Researcher: The target is large ribosomal subunit protein bL17 from Shewanella loihica, possibly just one domain of it: MRHRKSGRQLNRNSSHRQAMFRNMASSLVRHEVIKTTVAKAKELRRVVEPLITLAKSDSVANRRLAFARTRDAEVVGKLFNELGPRYQERPGGYTRILKCGLRTGDKAPMAYIELVGRPEAAEAVEEAAE

The starting design is a 64-residue minibinder: MLSEKEKEIYRKLIEKMKKSNSFLEVLEDLIEAGVLPKNIDVDPKGSTEFLKKVYRQMEEGLKQ

Where does it sit?

Modeller: All structures and binding outcomes here are computed, not measured. Binder Leu24, in helix 2, nestles against the target's strands around Leu98, Tyr112 and Glu114. In the following loop, binder Asp41 pairs with target Lys35, and binder Val42 makes a backbone hydrogen bond to target Tyr112. Helices 1 and 3 meet the target helix around Val125.

Researcher: Call the best design so far the template. What do binder mutations Asn21 to Asp, Phe23 to Lys and Ser47 to Ile do?

Modeller: This mutant ranks better and becomes the template. Loop residue Asp21 keeps a backbone hydrogen bond to target Gly117, and its new charge pairs with target Arg90. Lys23 preserves the backbone bond to target Glu114. In helix 3, Ile47 trades serine's hydrogen bond with target Glu120 for nonpolar contact with target Tyr112. No single mutation can take the credit.

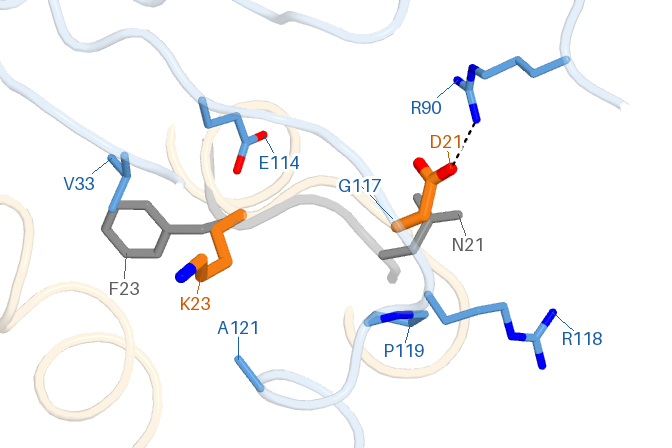
Asn21 to Asp and Phe23 to Lys, with old side chains gray, new ones orange, and target residues including Arg90, Glu114 and Gly117 blue. These views use one predicted model apiece and draw its polar contacts as dashes; the text follows the consensus of the predictions, so the two can differ.

Researcher: What about Ser22 to Gln, Lys23 to Leu and Leu27 to Phe?

Modeller: It probably ranks worse, so the template stays. Gln22 gives up serine's hydrogen bond to target Glu114 for one to target Arg96, and Leu23 reaches target Ala121. Phe27 only grazes target Leu98, where leucine packed, so the ring may fit poorly.

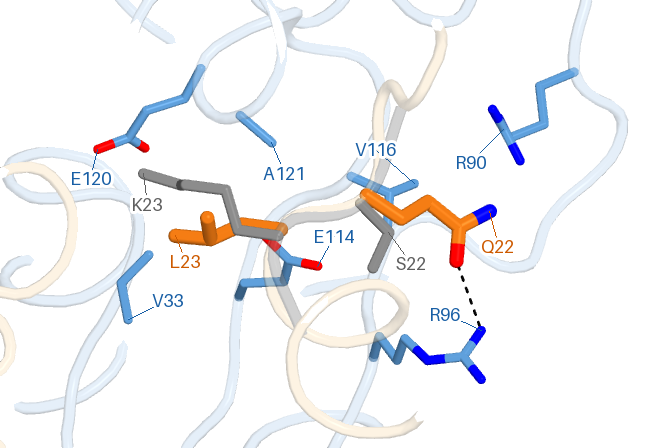
Lys23 to Leu and Ser22 to Gln, with target Arg96, Glu114, Val116 and Ala121.

Researcher: And Met17 to Phe with Glu28 to Leu?

Modeller: Predicted affinity is about the same, and neither is kept. Phe17, in helix 1, gains contact with target Glu120. Leu28, in helix 2, still touches target Leu98 but loses glutamate's salt bridge to target Arg96. Gain and loss may cancel.

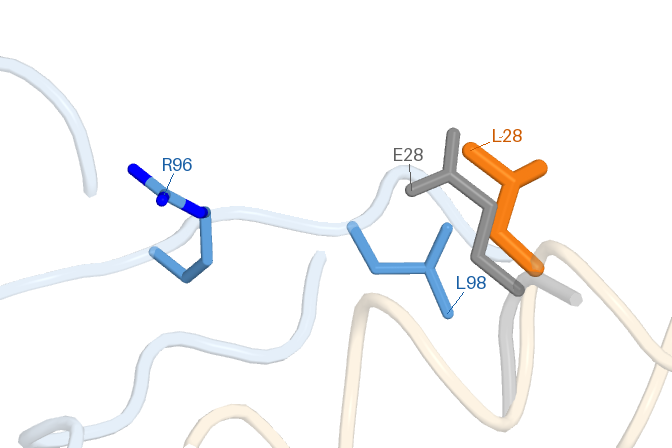
Glu28 to Leu, with target Arg96 and Leu98.

Researcher: How do Ile47 to Phe and Glu59 to Lys fare?

Modeller: The ranking hardly moves, and the template stands. Phe47 spans target Val33 as well as Tyr112, and Lys59, in helix 3, adds a hydrogen bond to the backbone of target Ala128. Binder Ile40 loses contact with target Tyr112, perhaps offsetting these gains.

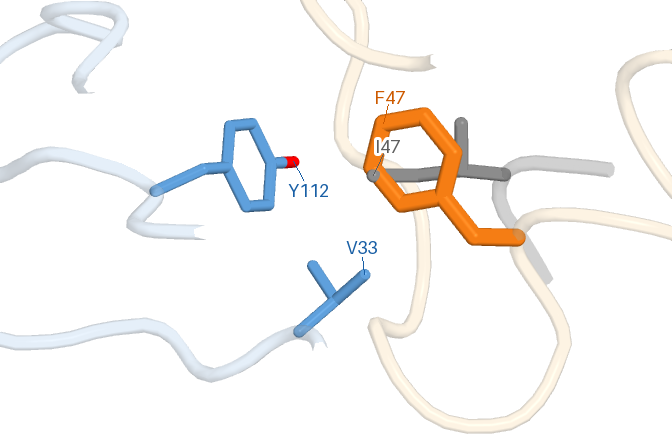
Ile47 to Phe, with target Val33 and Tyr112.

Researcher: Ser20 to Thr, Val42 to Ile and Ile47 to Arg?

Modeller: The calculation strongly disfavors this mutant, and it is dropped. In the template, Ser20 skims target Ala122, while Val42 and Ile47 both engage target Tyr112. A long, charged arginine may suit that spot poorly, but the mutant cannot be placed reliably, so the cause is unclear.

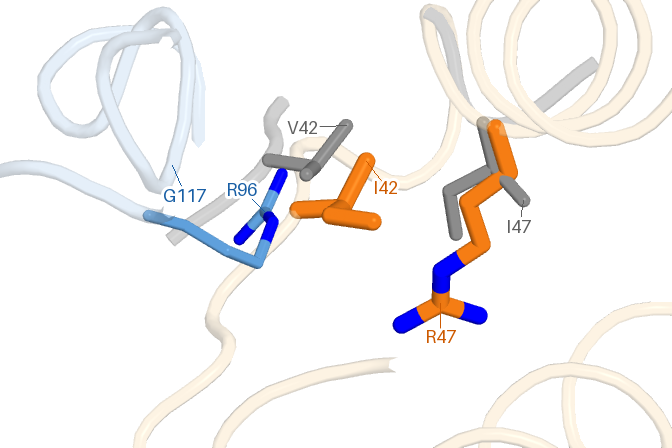
Val42 to Ile and Ile47 to Arg, with the old binder overlaid on the new pose, and target Arg96 and Gly117.

Researcher: What happens with Ile47 to Val and Lys52 to Leu?

Modeller: Predicted affinity rises slightly, making this the template. The smaller Val47 leaves target Tyr112 and just brushes target Val33. In helix 3, Leu52 covers target Ala124 and Val125, where lysine packed only against the alanine. Leucine plausibly suits that nonpolar patch, though either mutation could be responsible.

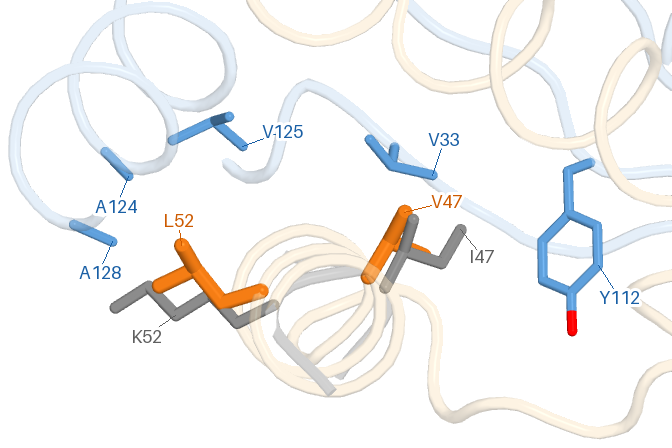
Lys52 to Leu and Ile47 to Val, with target Val33, Tyr112, Ala124 and Val125.

Researcher: And Met17 to Val, Asp21 to Gln and Val42 to Pro?

Modeller: That ranks far worse and is discarded. No dependable pose emerges, so any reason is inference. Glutamine lacks the charge that paired Asp21 with target Arg90, and proline constrains the backbone and removes its amide hydrogen where Val42 bonded to target Tyr112. Binder Met17 made only marginal contact.

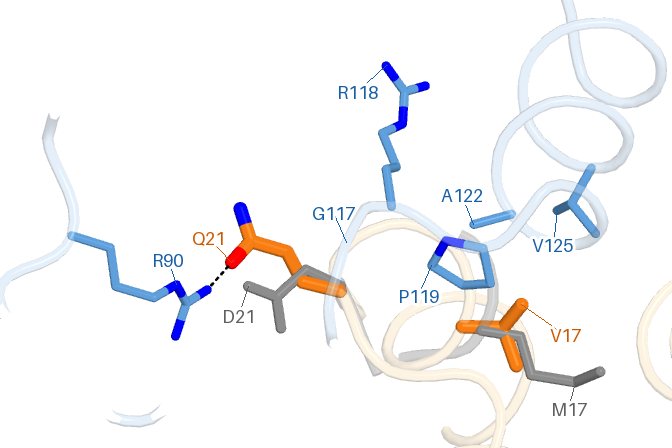
Asp21 to Gln and Met17 to Val, with target Arg90, Gly117, Ala122 and Val125.

Researcher: What about Thr48 to Val alone?

Modeller: It is predicted to bind more tightly and becomes the template. This helix 3 position already touched target Ala121. With a methyl replacing the hydroxyl, it also lies against target Glu120, and binder Lys23 gains a salt bridge to target Glu114. A nonpolar group of similar size seems to seat the helix better.

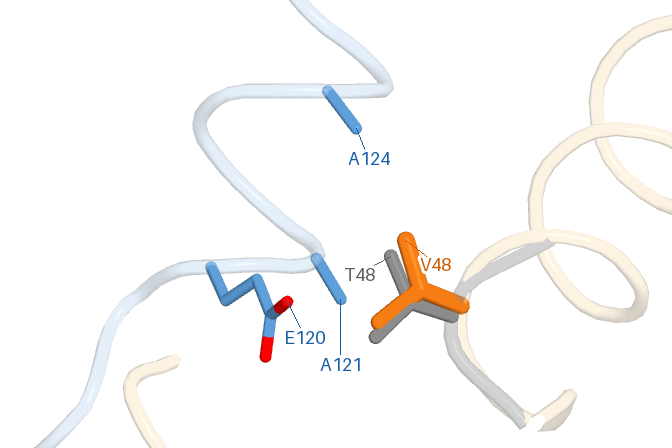
Thr48 to Val, with target Glu120, Ala121 and Ala124.

Researcher: And Ile40 to Val alone?

Modeller: Predicted affinity falls sharply, so isoleucine stays. This loop residue rested against target Tyr112, which valine, one carbon smaller, scarcely reaches. Binder Val48 also loses target Glu120, and binder Lys23 comes near the like charge of target Arg118. That extra carbon may help position the wider interface.

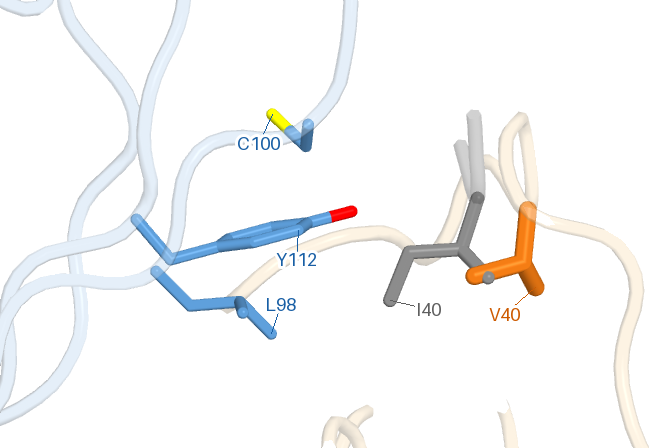
Ile40 to Val, with target Leu98, Cys100 and Tyr112.

Researcher: How about Lys19 to Ile, Ser22 to His and Lys38 to Ser?

Modeller: The mutant is heavily disfavored by the calculation and set aside. Both lysines were at the fringe of the interface, whereas Ser22 hydrogen-bonded to target Glu114. Bulky histidine may disrupt that bond, but there is no trustworthy pose to confirm it.

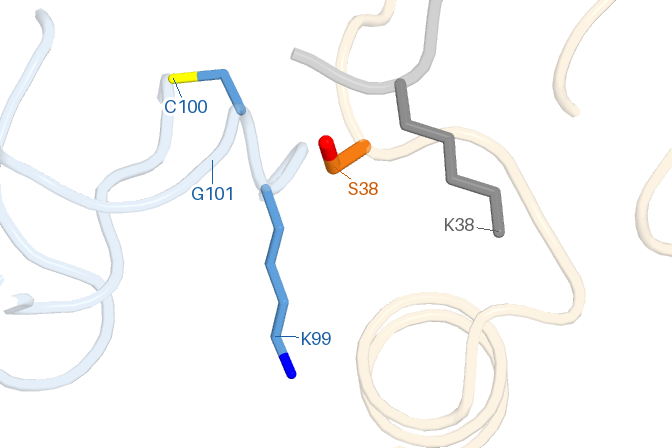
Lys38 to Ser, with target Lys99, Cys100 and Gly101.

Researcher: Leu24 to Ile with Lys38 to Asp?

Modeller: It is predicted to bind far more weakly, and neither carries forward. Its placement is uncertain. Binder Leu24 fitted against target Arg96 through Leu98 and Tyr112 through Glu114, and isoleucine, branching nearer the backbone, may spoil that fit. The charge reversal at loop position 38 could also contribute.

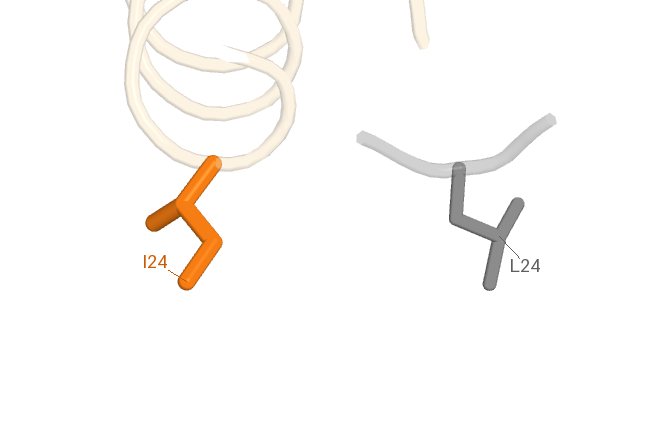
Leu24 to Ile, with the old binder overlaid on the new pose.

Researcher: What does Asn39 to Asp do?

Modeller: It ranks about level with the template, which stays. Either loop residue only brushes the target near Cys100. The salt bridge from binder Asp21 to target Arg90 disappears, suggesting that pair is not essential.

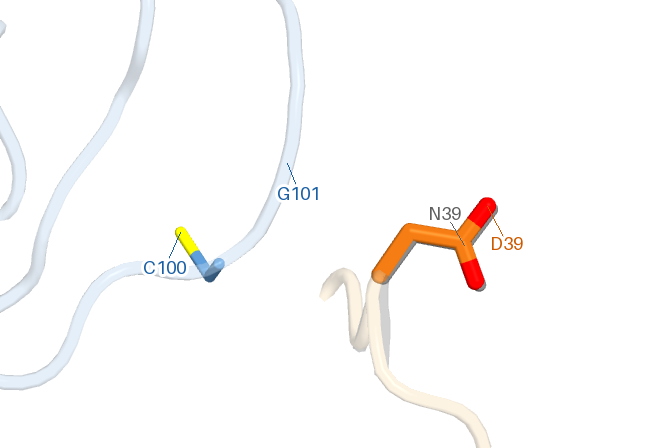
Asn39 to Asp, with target Cys100 and Gly101.

Researcher: And Lys23 to Phe with Lys38 to Glu?

Modeller: Predicted affinity drops steeply, and both are rejected. Phenylalanine cannot keep Lys23's salt bridge to target Glu114. Yet the starting design docked with Phe23, while this mutant finds no convincing position, so binder Glu38 may share the blame.

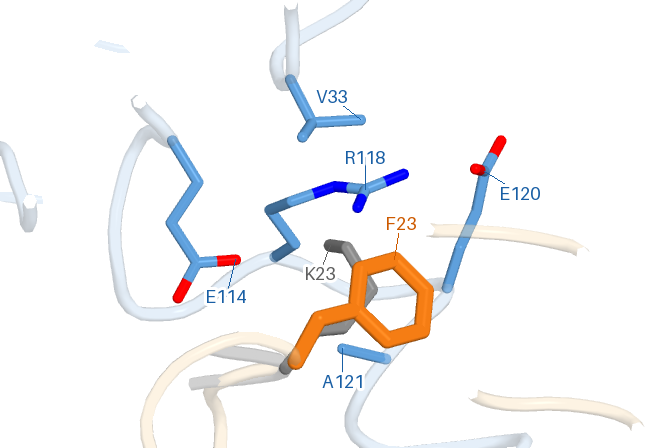
Lys23 to Phe, with target Glu114, Arg118 and Ala121.

Researcher: What about Lys23 to Asn with Lys38 to Trp?

Modeller: It ranks worse, leaving the template unchanged. Asn23 keeps the backbone bond to target Glu114 but loses the salt bridge and the contact with target Ala121. Trp38 lies against target Cys100 and Gly101, which lysine hardly reached, but that apparently fails to compensate.

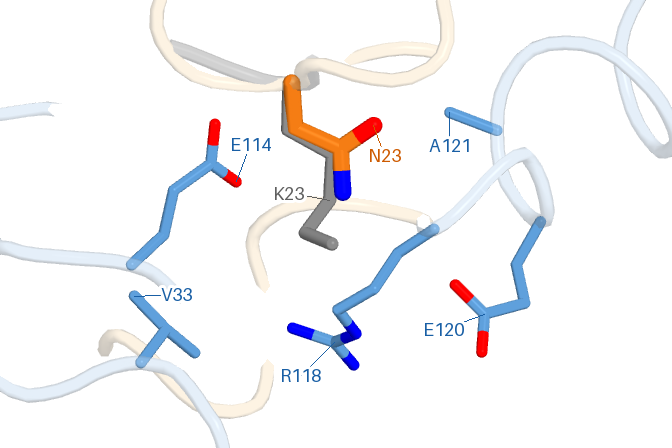
Lys23 to Asn, with target Glu114, Arg118 and Ala121.

Researcher: Which design is best overall?

Modeller: The one carrying Asn21 to Asp, Phe23 to Lys, Ser47 to Val, Thr48 to Val and Lys52 to Leu. It ranks far better than the start, with moderate confidence in its predicted interface: MLSEKEKEIYRKLIEKMKKSDSKLEVLEDLIEAGVLPKNIDVDPKGVVEFLLKVYRQMEEGLKQ

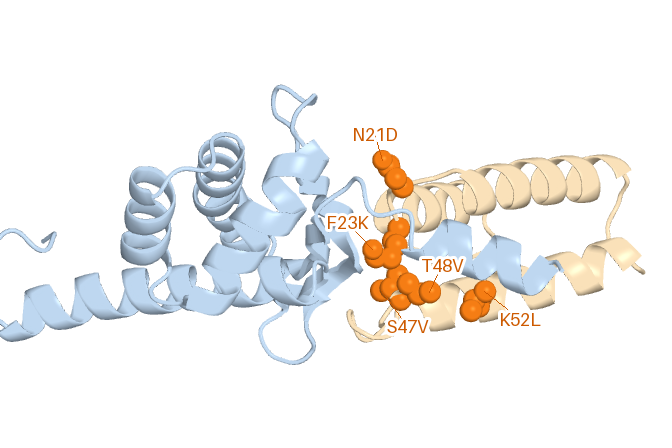
The whole final complex, with the target pale blue, the binder pale orange, and side chains that differ from the start as orange spheres.

Researcher: So what does this target want from a binder?

Modeller: The predictions favor closely fitted nonpolar side chains: binder Leu24 and Leu27 around target Leu98, binder Ile40 and Pro44 against target Tyr112, and binder Val48 and Leu52 along the target helix. Evidence is clearest for Ile40 and Val48, each isolated by a single mutation.

Around these, they favor polar partners: a small hydrogen-bonding residue at binder position 22 and a positive one at 23 for target Glu114, and acids at 21, 28 and 41 facing target Arg90, Arg96 and Lys35, though the first two acidic pairings appear dispensable.

They argue against shortening binder Ile40. Less certainly, because those mutations came in groups, they argue against reshaping Leu24, enlarging Ser22, replacing Lys23, Lys38 or Val42, or putting arginine at 47. Added aromatic contact brings no predicted gain in any mutant here, so fit appears to matter more than bulk.